Scientist: The target is a LAGLIDADG endonuclease from Mortierella sp. AD032.

Target sequence: MPPTHNNNIARNDSNQIMPVAIVVDGFTLGDASVLETPSSWTISDMKAFLKSTIHNNPKYSNLNIEEFHLWRVLIPRPSYHKDSKRLHRNLVILSEINIKCKLVDNHEVGGVLDENNYPKWMMLAVIEPYP

Starting minibinder sequence: PRRRRFFYYFRRFLRLLQRALERGNELAQRFAARLGMSPEELLRRVLAALASGEASPEEASTFLFQFTLSDMFEFFDAFEDLEDDD

Co-folded model of the target and the binder:
């Protein structure tokens, strides 16, 4: 068997970084931060990191987020980058979003949060705090 | 060729922020003040985040969480002509 599996530069492997936009339910797209997520993390790993770091975003610094669910959410993709000036006003309200999937702790980020699998959408990870 | 579009934007944001801080740019100075640090300290952190092999994804994300998408796009709008300086 050959000793190397991924010599092709054009092919990604298990070490790739998946940038994921993170927003808390009830906040705007403009409030989102981006997490540089290793594709090999589990959702459990991702949640543990978010628990320790989400308050670094000043929009979330006063939120009491001890336990939460994570959702993959797909919303209509802006037509081009110039519409980015309107992103600040888009509220992310989980109960109003139709295309969403609650993420499972033992799944790998690279399997469930790869933006390239959703080319016609904007993909978000939405934090739903427990009541 | 569009893989990791958000990653491209964040690294590009950091490079623009670095240049703005080096030039004493007023918007970059206001970002530093908002974060409670001097422009020199912010520049040091930006350089550390850009350094190859010195920052883990966890360390980079911890720093980057302080910036919102609104902050990034405000900066991109202000420095549209600097996008091609690389």
């Amino acid at each position: 068997m050959p000793p190397t599996h991924n010599n092709n530069i054009a092919r990604n492997d298990s070490n790739q970084i998946m940038p994921v936009a993170i927003v808390v339910d009830g906040f705007t797209l403009g409030d989102a931060s981006v997490l540089e997520t290793p594709s090999s993390w589990t959702i459990s790993d991702m949640k543990a990191f978010l628990k320790s770091t989400i308050h670094n975003n000043p929009k979330y610094s006063n939120l009491n987020i001890e336990e939460f669910h994570l959702w993959r959410v797909l919303i209509p993709r802006p037509s081009y980058h110039k519409d980015s000036k309107r992103l600040h006003r888009n509220l992310v309200i989980l109960s109003e979003i139709n295309i969403k999937c609650k993420l499972v702790d033992n799944h790998e980020v690279g399997g469930v949060l790869d933006e390239n699998n959703y080319p016609k959408w904007m993909m978000l990870a939405v934090i739903e705090p427990y009541p | 060729p569009r893989r990791r579009r958000f990653f491209y934007y964040f690294r590009r944001f950091l490079r623009l922020l670095q240049r703005a801080l080096e030039r004493g740019n007023e918007l970059a100075q206001r970002f530093a003040a908002r974060l409670g640090m001097s422009p020199e300290e912010l520049l040091r952190r930006v350089l550390a985040a850009l350094a190859s092999g010195e920052a883990s994804p966890e360390e980079a994300s911890t720093f980057l969480f302080q910036f919102t998408l609104s902050d990034m796009f405000e900066f991109f709008d202000a420095f549209e002509d600097l996008e091609d300086d690389d």

Every structure and binding outcome discussed here is a computational prediction, not a measurement.

Is binding worse or better with R11->H and E58->M in the binder?

Colleague: Neither; predicted binding is about unchanged, so the starting design remains our template, the best so far. In helix 1, H11 loses arginine's salt bridge to target E36. In helix 4, M58 rests against target W41 and F49, as glutamate does.

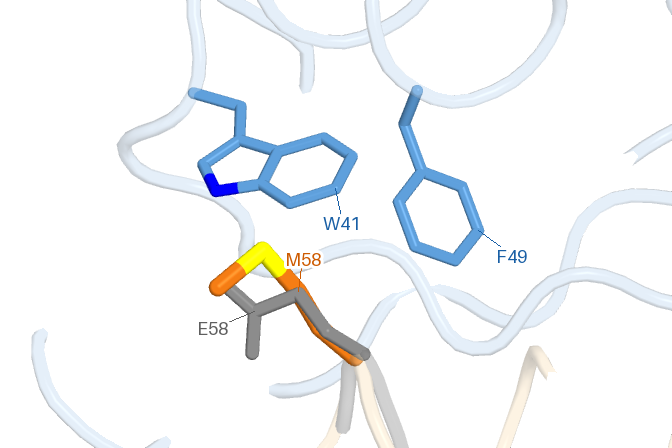
E58->M beside target W41 and F49, with the old side chain gray, the new one orange and target residues blue. In every panel, a dashed line is a polar contact in that particular model; the text counts only contacts that most of the models share.

Scientist: Imagine a variant differing from the template only by R3->H and E58->D. How does its affinity compare?

Colleague: Predicted affinity is comparable, and the template stays. Binder loop residue 3 gives up a faint contact with target N116. The shorter D58 leaves target W41 and only grazes F49, apparently at little cost.

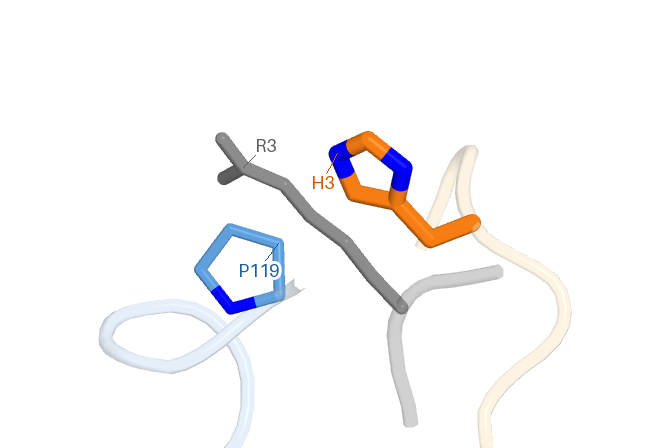
R3->H near target P119, with the old binder overlaid on the new pose.

Scientist: Say we put R5->P into the binder. Gain, loss, or no real change?

Colleague: A predicted gain, and this becomes the template. Either loop residue only brushes target R77 and E115, but binder R3 now lies against target R77 and hydrogen-bonds with it. Proline restricts the backbone, which may hold the loop in a useful shape.

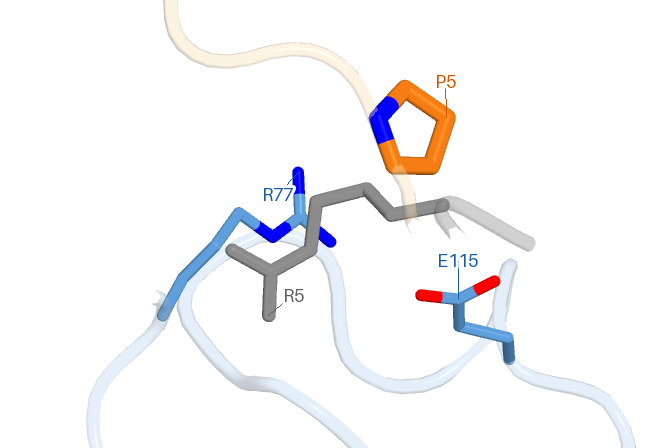
R5->P near target R77 and E115, with the old binder overlaid on the new pose.

Scientist: With E58->Q and L64->R, does binding suffer?

Colleague: Yes, predicted binding suffers greatly, so neither is kept. In helix 4, Q58 still meets target W41 and F49, and R64 adds a salt bridge to leucine's contact with target E36. Those contacts don't explain the drop, though binder R3 does lose hydrogen bonds to target R77.

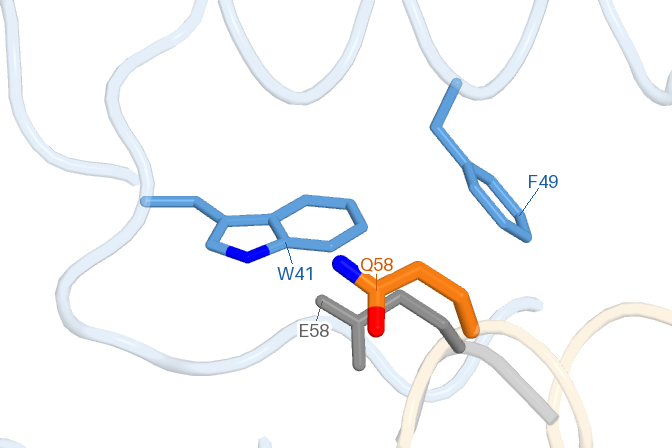
E58->Q beside target W41 and F49.

Scientist: Does T68->S make the binder less effective?

Colleague: Yes, it is predicted to bind less well, so T68 stays. Serine keeps this loop against target D31 and even adds a hydrogen bond to the target's G30 backbone. Binder R3 loses contacts with target R77, P78 and S79, but nothing local accounts for the result.

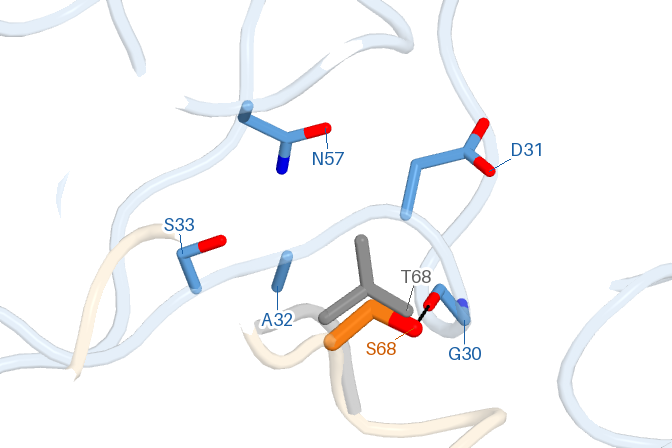
T68->S among target G30, D31, A32, S33 and N57.

Scientist: How would you characterise F6->R with G53->Y?

Colleague: Neutral in the predictions, leaving the template as it is. In helix 1, F6 touches target A21, V34 and Y80, whereas arginine only skims P19 and E36. The binder shifts, and its loop residue 53, previously unengaged, hydrogen-bonds to target E36. Gains and losses may cancel.

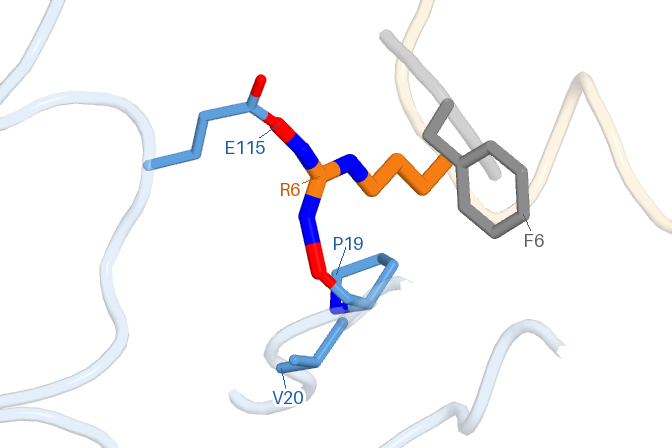
F6->R near target P19, V20 and E115, with the old binder overlaid on the new pose.

Scientist: Is binding worse or better with E58->N alone?

Colleague: Worse, as modelled, so E58 stays. Asparagine loses target W41 and scarcely reaches F49, and the binder shifts. Lost packing can't be the whole explanation, because the aspartate variant loses it too and holds steady. Perhaps either length or negative charge helps here, and asparagine offers neither.

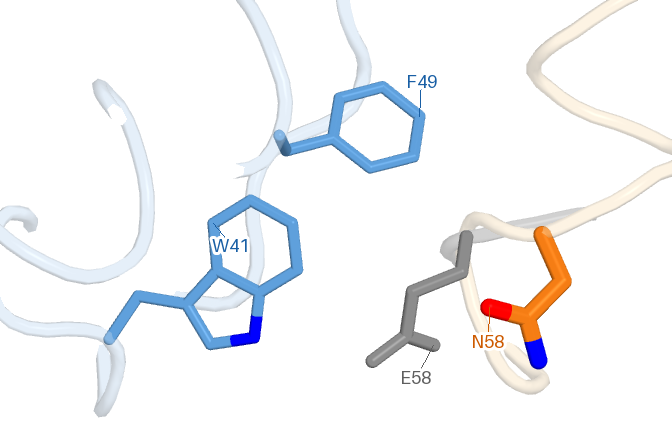
E58->N beside target W41 and F49.

Scientist: Picture the template with R4->S and P5->G. How does affinity compare?

Colleague: Predicted affinity is lower, and both are dropped. S4 loses light contacts with target R77 and Y80, while G5 brushes the same residues as proline. Binder R3 lets go of target R77. That fits a more flexible loop, although either mutation could be responsible.

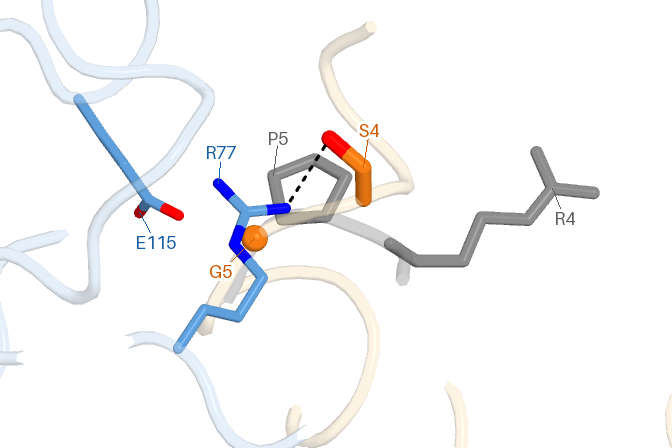
P5->G and R4->S near target R77 and E115.

Scientist: Suppose we introduce Y9->H and F67->L. Gain, loss, or no real change?

Colleague: A computed gain, and both enter the template. H9 in helix 1 still leans on target Y80, and loop residue L67 keeps the backbone hydrogen bond to target S33. Elsewhere, binder F65 gains target L35 and binder D77 bonds to target S84, but other contacts vanish, so the cause is unclear.

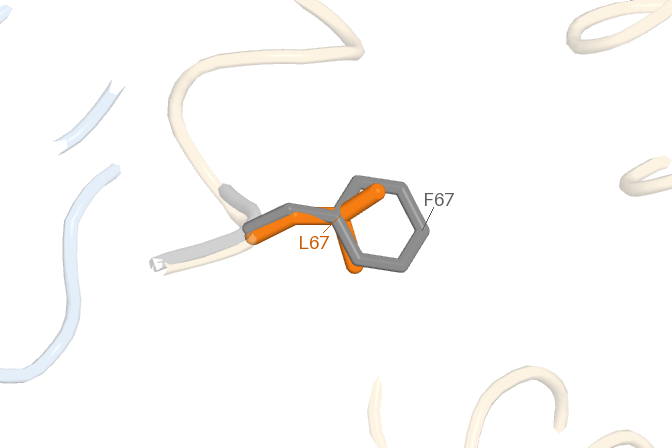
F67->L, with no target residue close enough to be drawn.

Scientist: If we make F10->M and F73->R, does binding suffer?

Colleague: Yes, severely in the predictions, so both phenylalanines stay. M10 in helix 1 keeps target V34 and adds E36. In helix 5, F73 lies against target Y80, S84, L87 and H88; arginine keeps S84 and hydrogen-bonds to H88 but loses Y80 and L87. A charge may suit that partly hydrophobic patch poorly, though this variant doesn't isolate it.

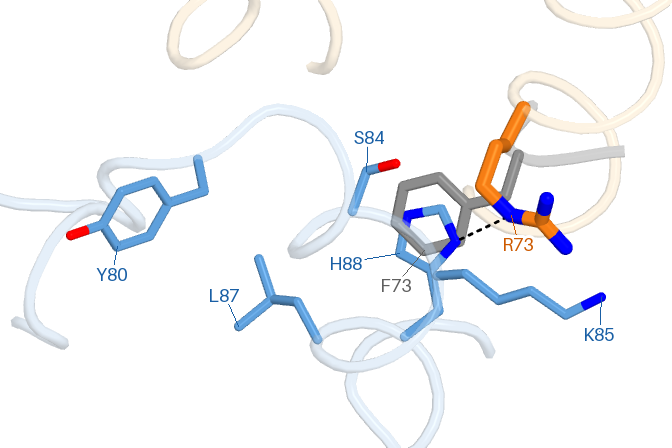
F73->R among target Y80, S84, K85, L87 and H88.

Scientist: Does F6->Y render the binder less effective?

Colleague: Yes, weaker binding is expected, and the template stands. Tyrosine keeps target M122 and the backbone bond to E115, but trades A21 and V34 for P78. Its hydroxyl may fit poorly against those nonpolar residues, although the arginine variant, accompanied by Y53, loses them without a net penalty.

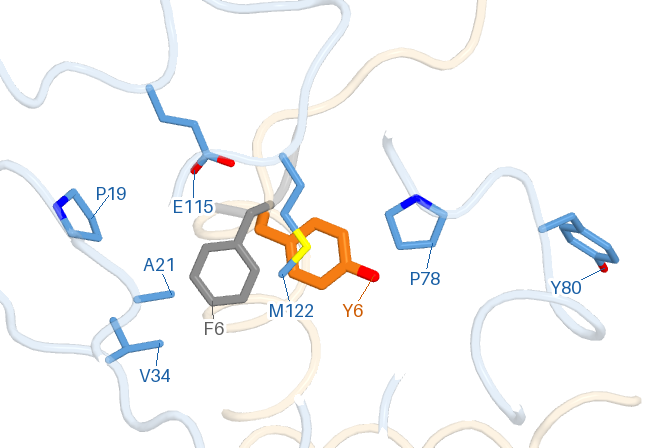
F6->Y with nearby target residues including A21, V34, P78 and M122.

Scientist: What is the effect of F65->V with D85->E?

Colleague: Neutral: predicted binding hardly moves, and neither is adopted. In helix 4, F65 reaches a largely hydrophobic target patch that includes I22, L35, L50, T53 and I54. Valine misses I22 and L50 but retains L35, T53 and I54, which may be enough. Binder tail residue 85 makes no lasting contact either way.

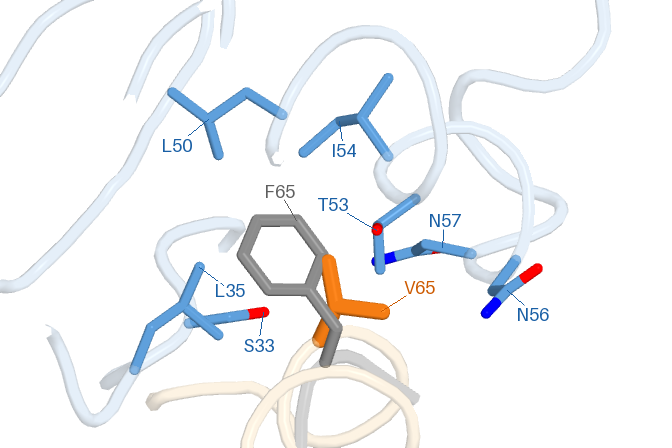
F65->V with nearby target residues including L35, L50, T53 and I54.

Scientist: Is binding worse or better with A60->R and S70->N?

Colleague: Better, by prediction, and both join the template. In helix 4, alanine hardly reaches target E36, while the long, positive arginine lies against it and forms a salt bridge. N70 in helix 5 preserves serine's hydrogen bonds to target G30. The salt bridge is a plausible contributor, but the mutations aren't tested separately.

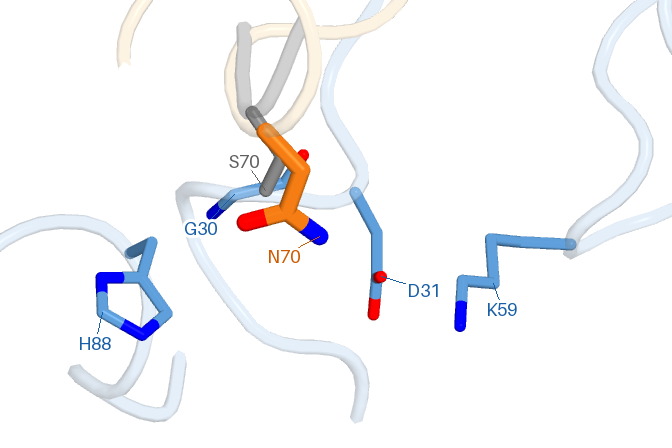
S70->N near target G30, D31, K59 and H88.

Scientist: Imagine the template with F7->M and F65->N. Where does its affinity stand?

Colleague: Far lower in the predictions, so neither carries forward. M7 in helix 1 still touches target P19. N65 hydrogen-bonds to target S33 but gives up all of phenylalanine's packing, and binder L67 loses its backbone bond to S33. A polar amide probably suits this hydrophobic patch badly, though M7 may contribute.

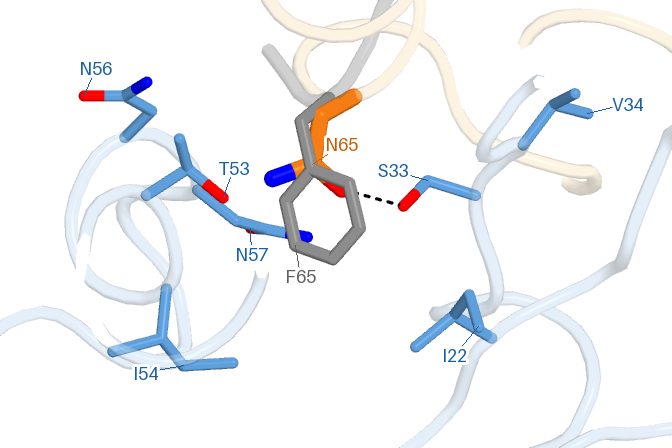
F65->N with nearby target residues including I22, S33, T53 and I54.

Scientist: Say we make L67->A. Gain, loss, or no real change?

Colleague: A predicted loss, so L67 stays. The backbone hydrogen bond to target S33 disappears, leaving glancing contacts with A32, S33 and V34. Phenylalanine and leucine both support that bond, so a bulky side chain may help position the loop.

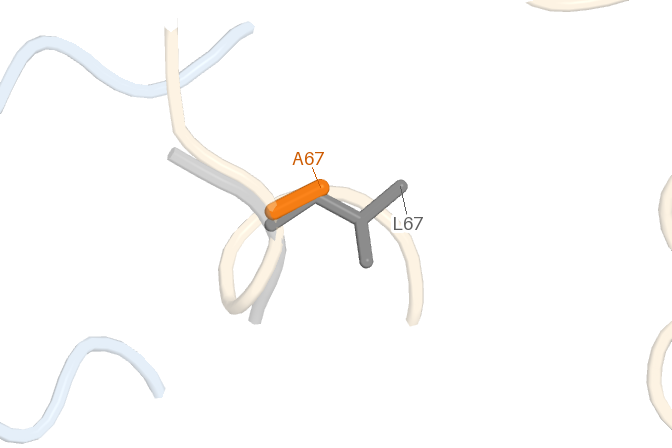
L67->A, with no target residue near enough to show.

Scientist: Would binding suffer with F6->L and F73->Y?

Colleague: No, it is predicted to hold steady, and the template is unchanged. L6 keeps target V34 and Y80 but loses A21, M122 and the bond to E115. Y73 retains only target Y80. Together, these reduced contacts appear tolerable.

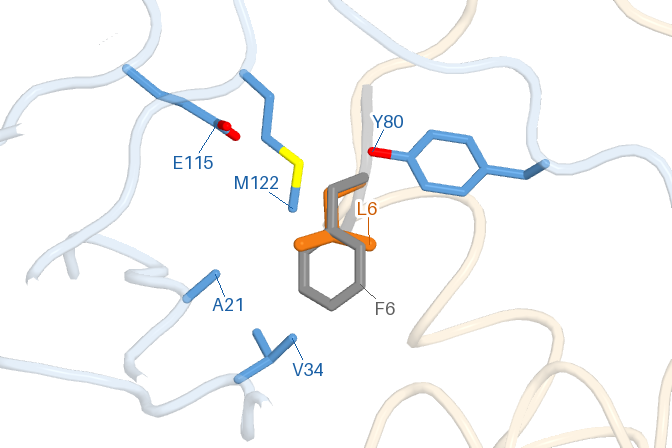
F6->L among target A21, V34, Y80, E115 and M122.

Scientist: Does F6->L with F65->L make the binder less effective?

Colleague: No, more effective, as modelled, and both are kept. L6 again rests on target V34 and Y80. L65 covers less than phenylalanine but holds target L35, T53 and I54 and the backbone bond to S33. Binder R11 regains its salt bridge to target E36, and binder T68 settles against target D31. The smaller side chains may let the binder seat better, though neither is tested alone.

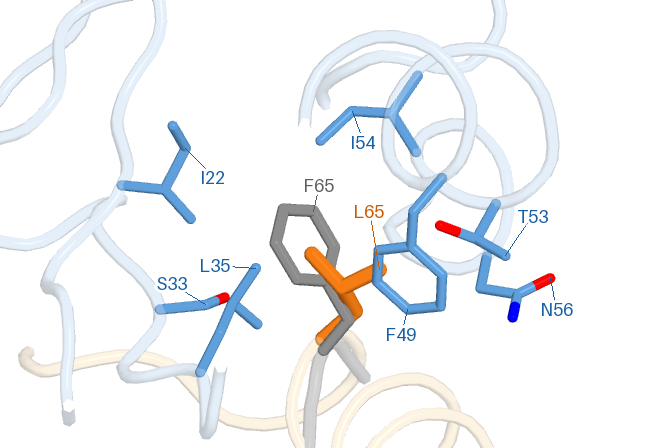
F65->L with nearby target residues including S33, L35, T53 and I54.

Scientist: Which design is best overall?

Colleague: That one, which is predicted to bind far better than the start, with a confidently modelled interface. It carries R5->P, F6->L, Y9->H, A60->R, F65->L, F67->L and S70->N.

Final sequence: PRRRPLFYHFRRFLRLLQRALERGNELAQRFAARLGMSPEELLRRVLAALASGEASPEERSTFLLQLTLNDMFEFFDAFEDLEDDD

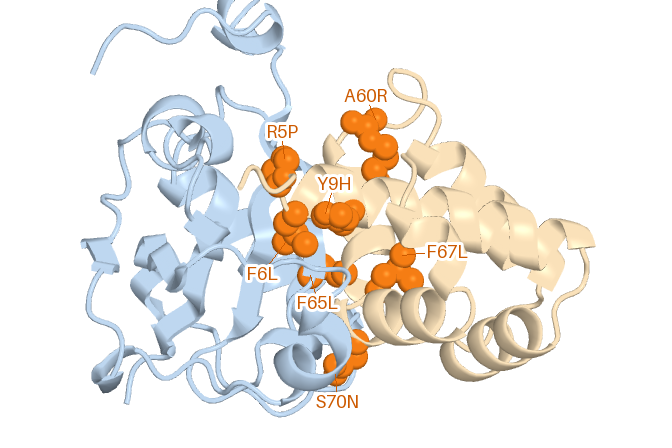
The final complex, with the target pale blue, the binder pale orange and side chains that differ from the start as orange spheres.

Scientist: What does this target want from a binder?

Colleague: The predictions favor a hydrophobic side chain at binder position 65, against target L35, T53 and I54, and another at position 6, against target V34 and Y80. Leucine is large enough for both. They also seem to favor an aromatic ring at binder 73 near target Y80, and arginine at binder 60, which joins R11 in pairing with target E36.

Binder residues 65 and 67 to 70 hydrogen-bond along target G30 to S33, largely through backbone atoms, yet their side chains matter: the predictions prefer bulk at 67 and threonine over serine at 68. They also prefer proline at binder 5, with R3 against target R77, and glutamate over asparagine at binder 58, beside target W41 and F49.

The mutations they disfavor individually are F6->Y, E58->N, L67->A and T68->S. The largest predicted losses come from E58->Q with L64->R, F10->M with F73->R, and F7->M with F65->N, so those are best avoided as pairs, with the blame within each unsettled.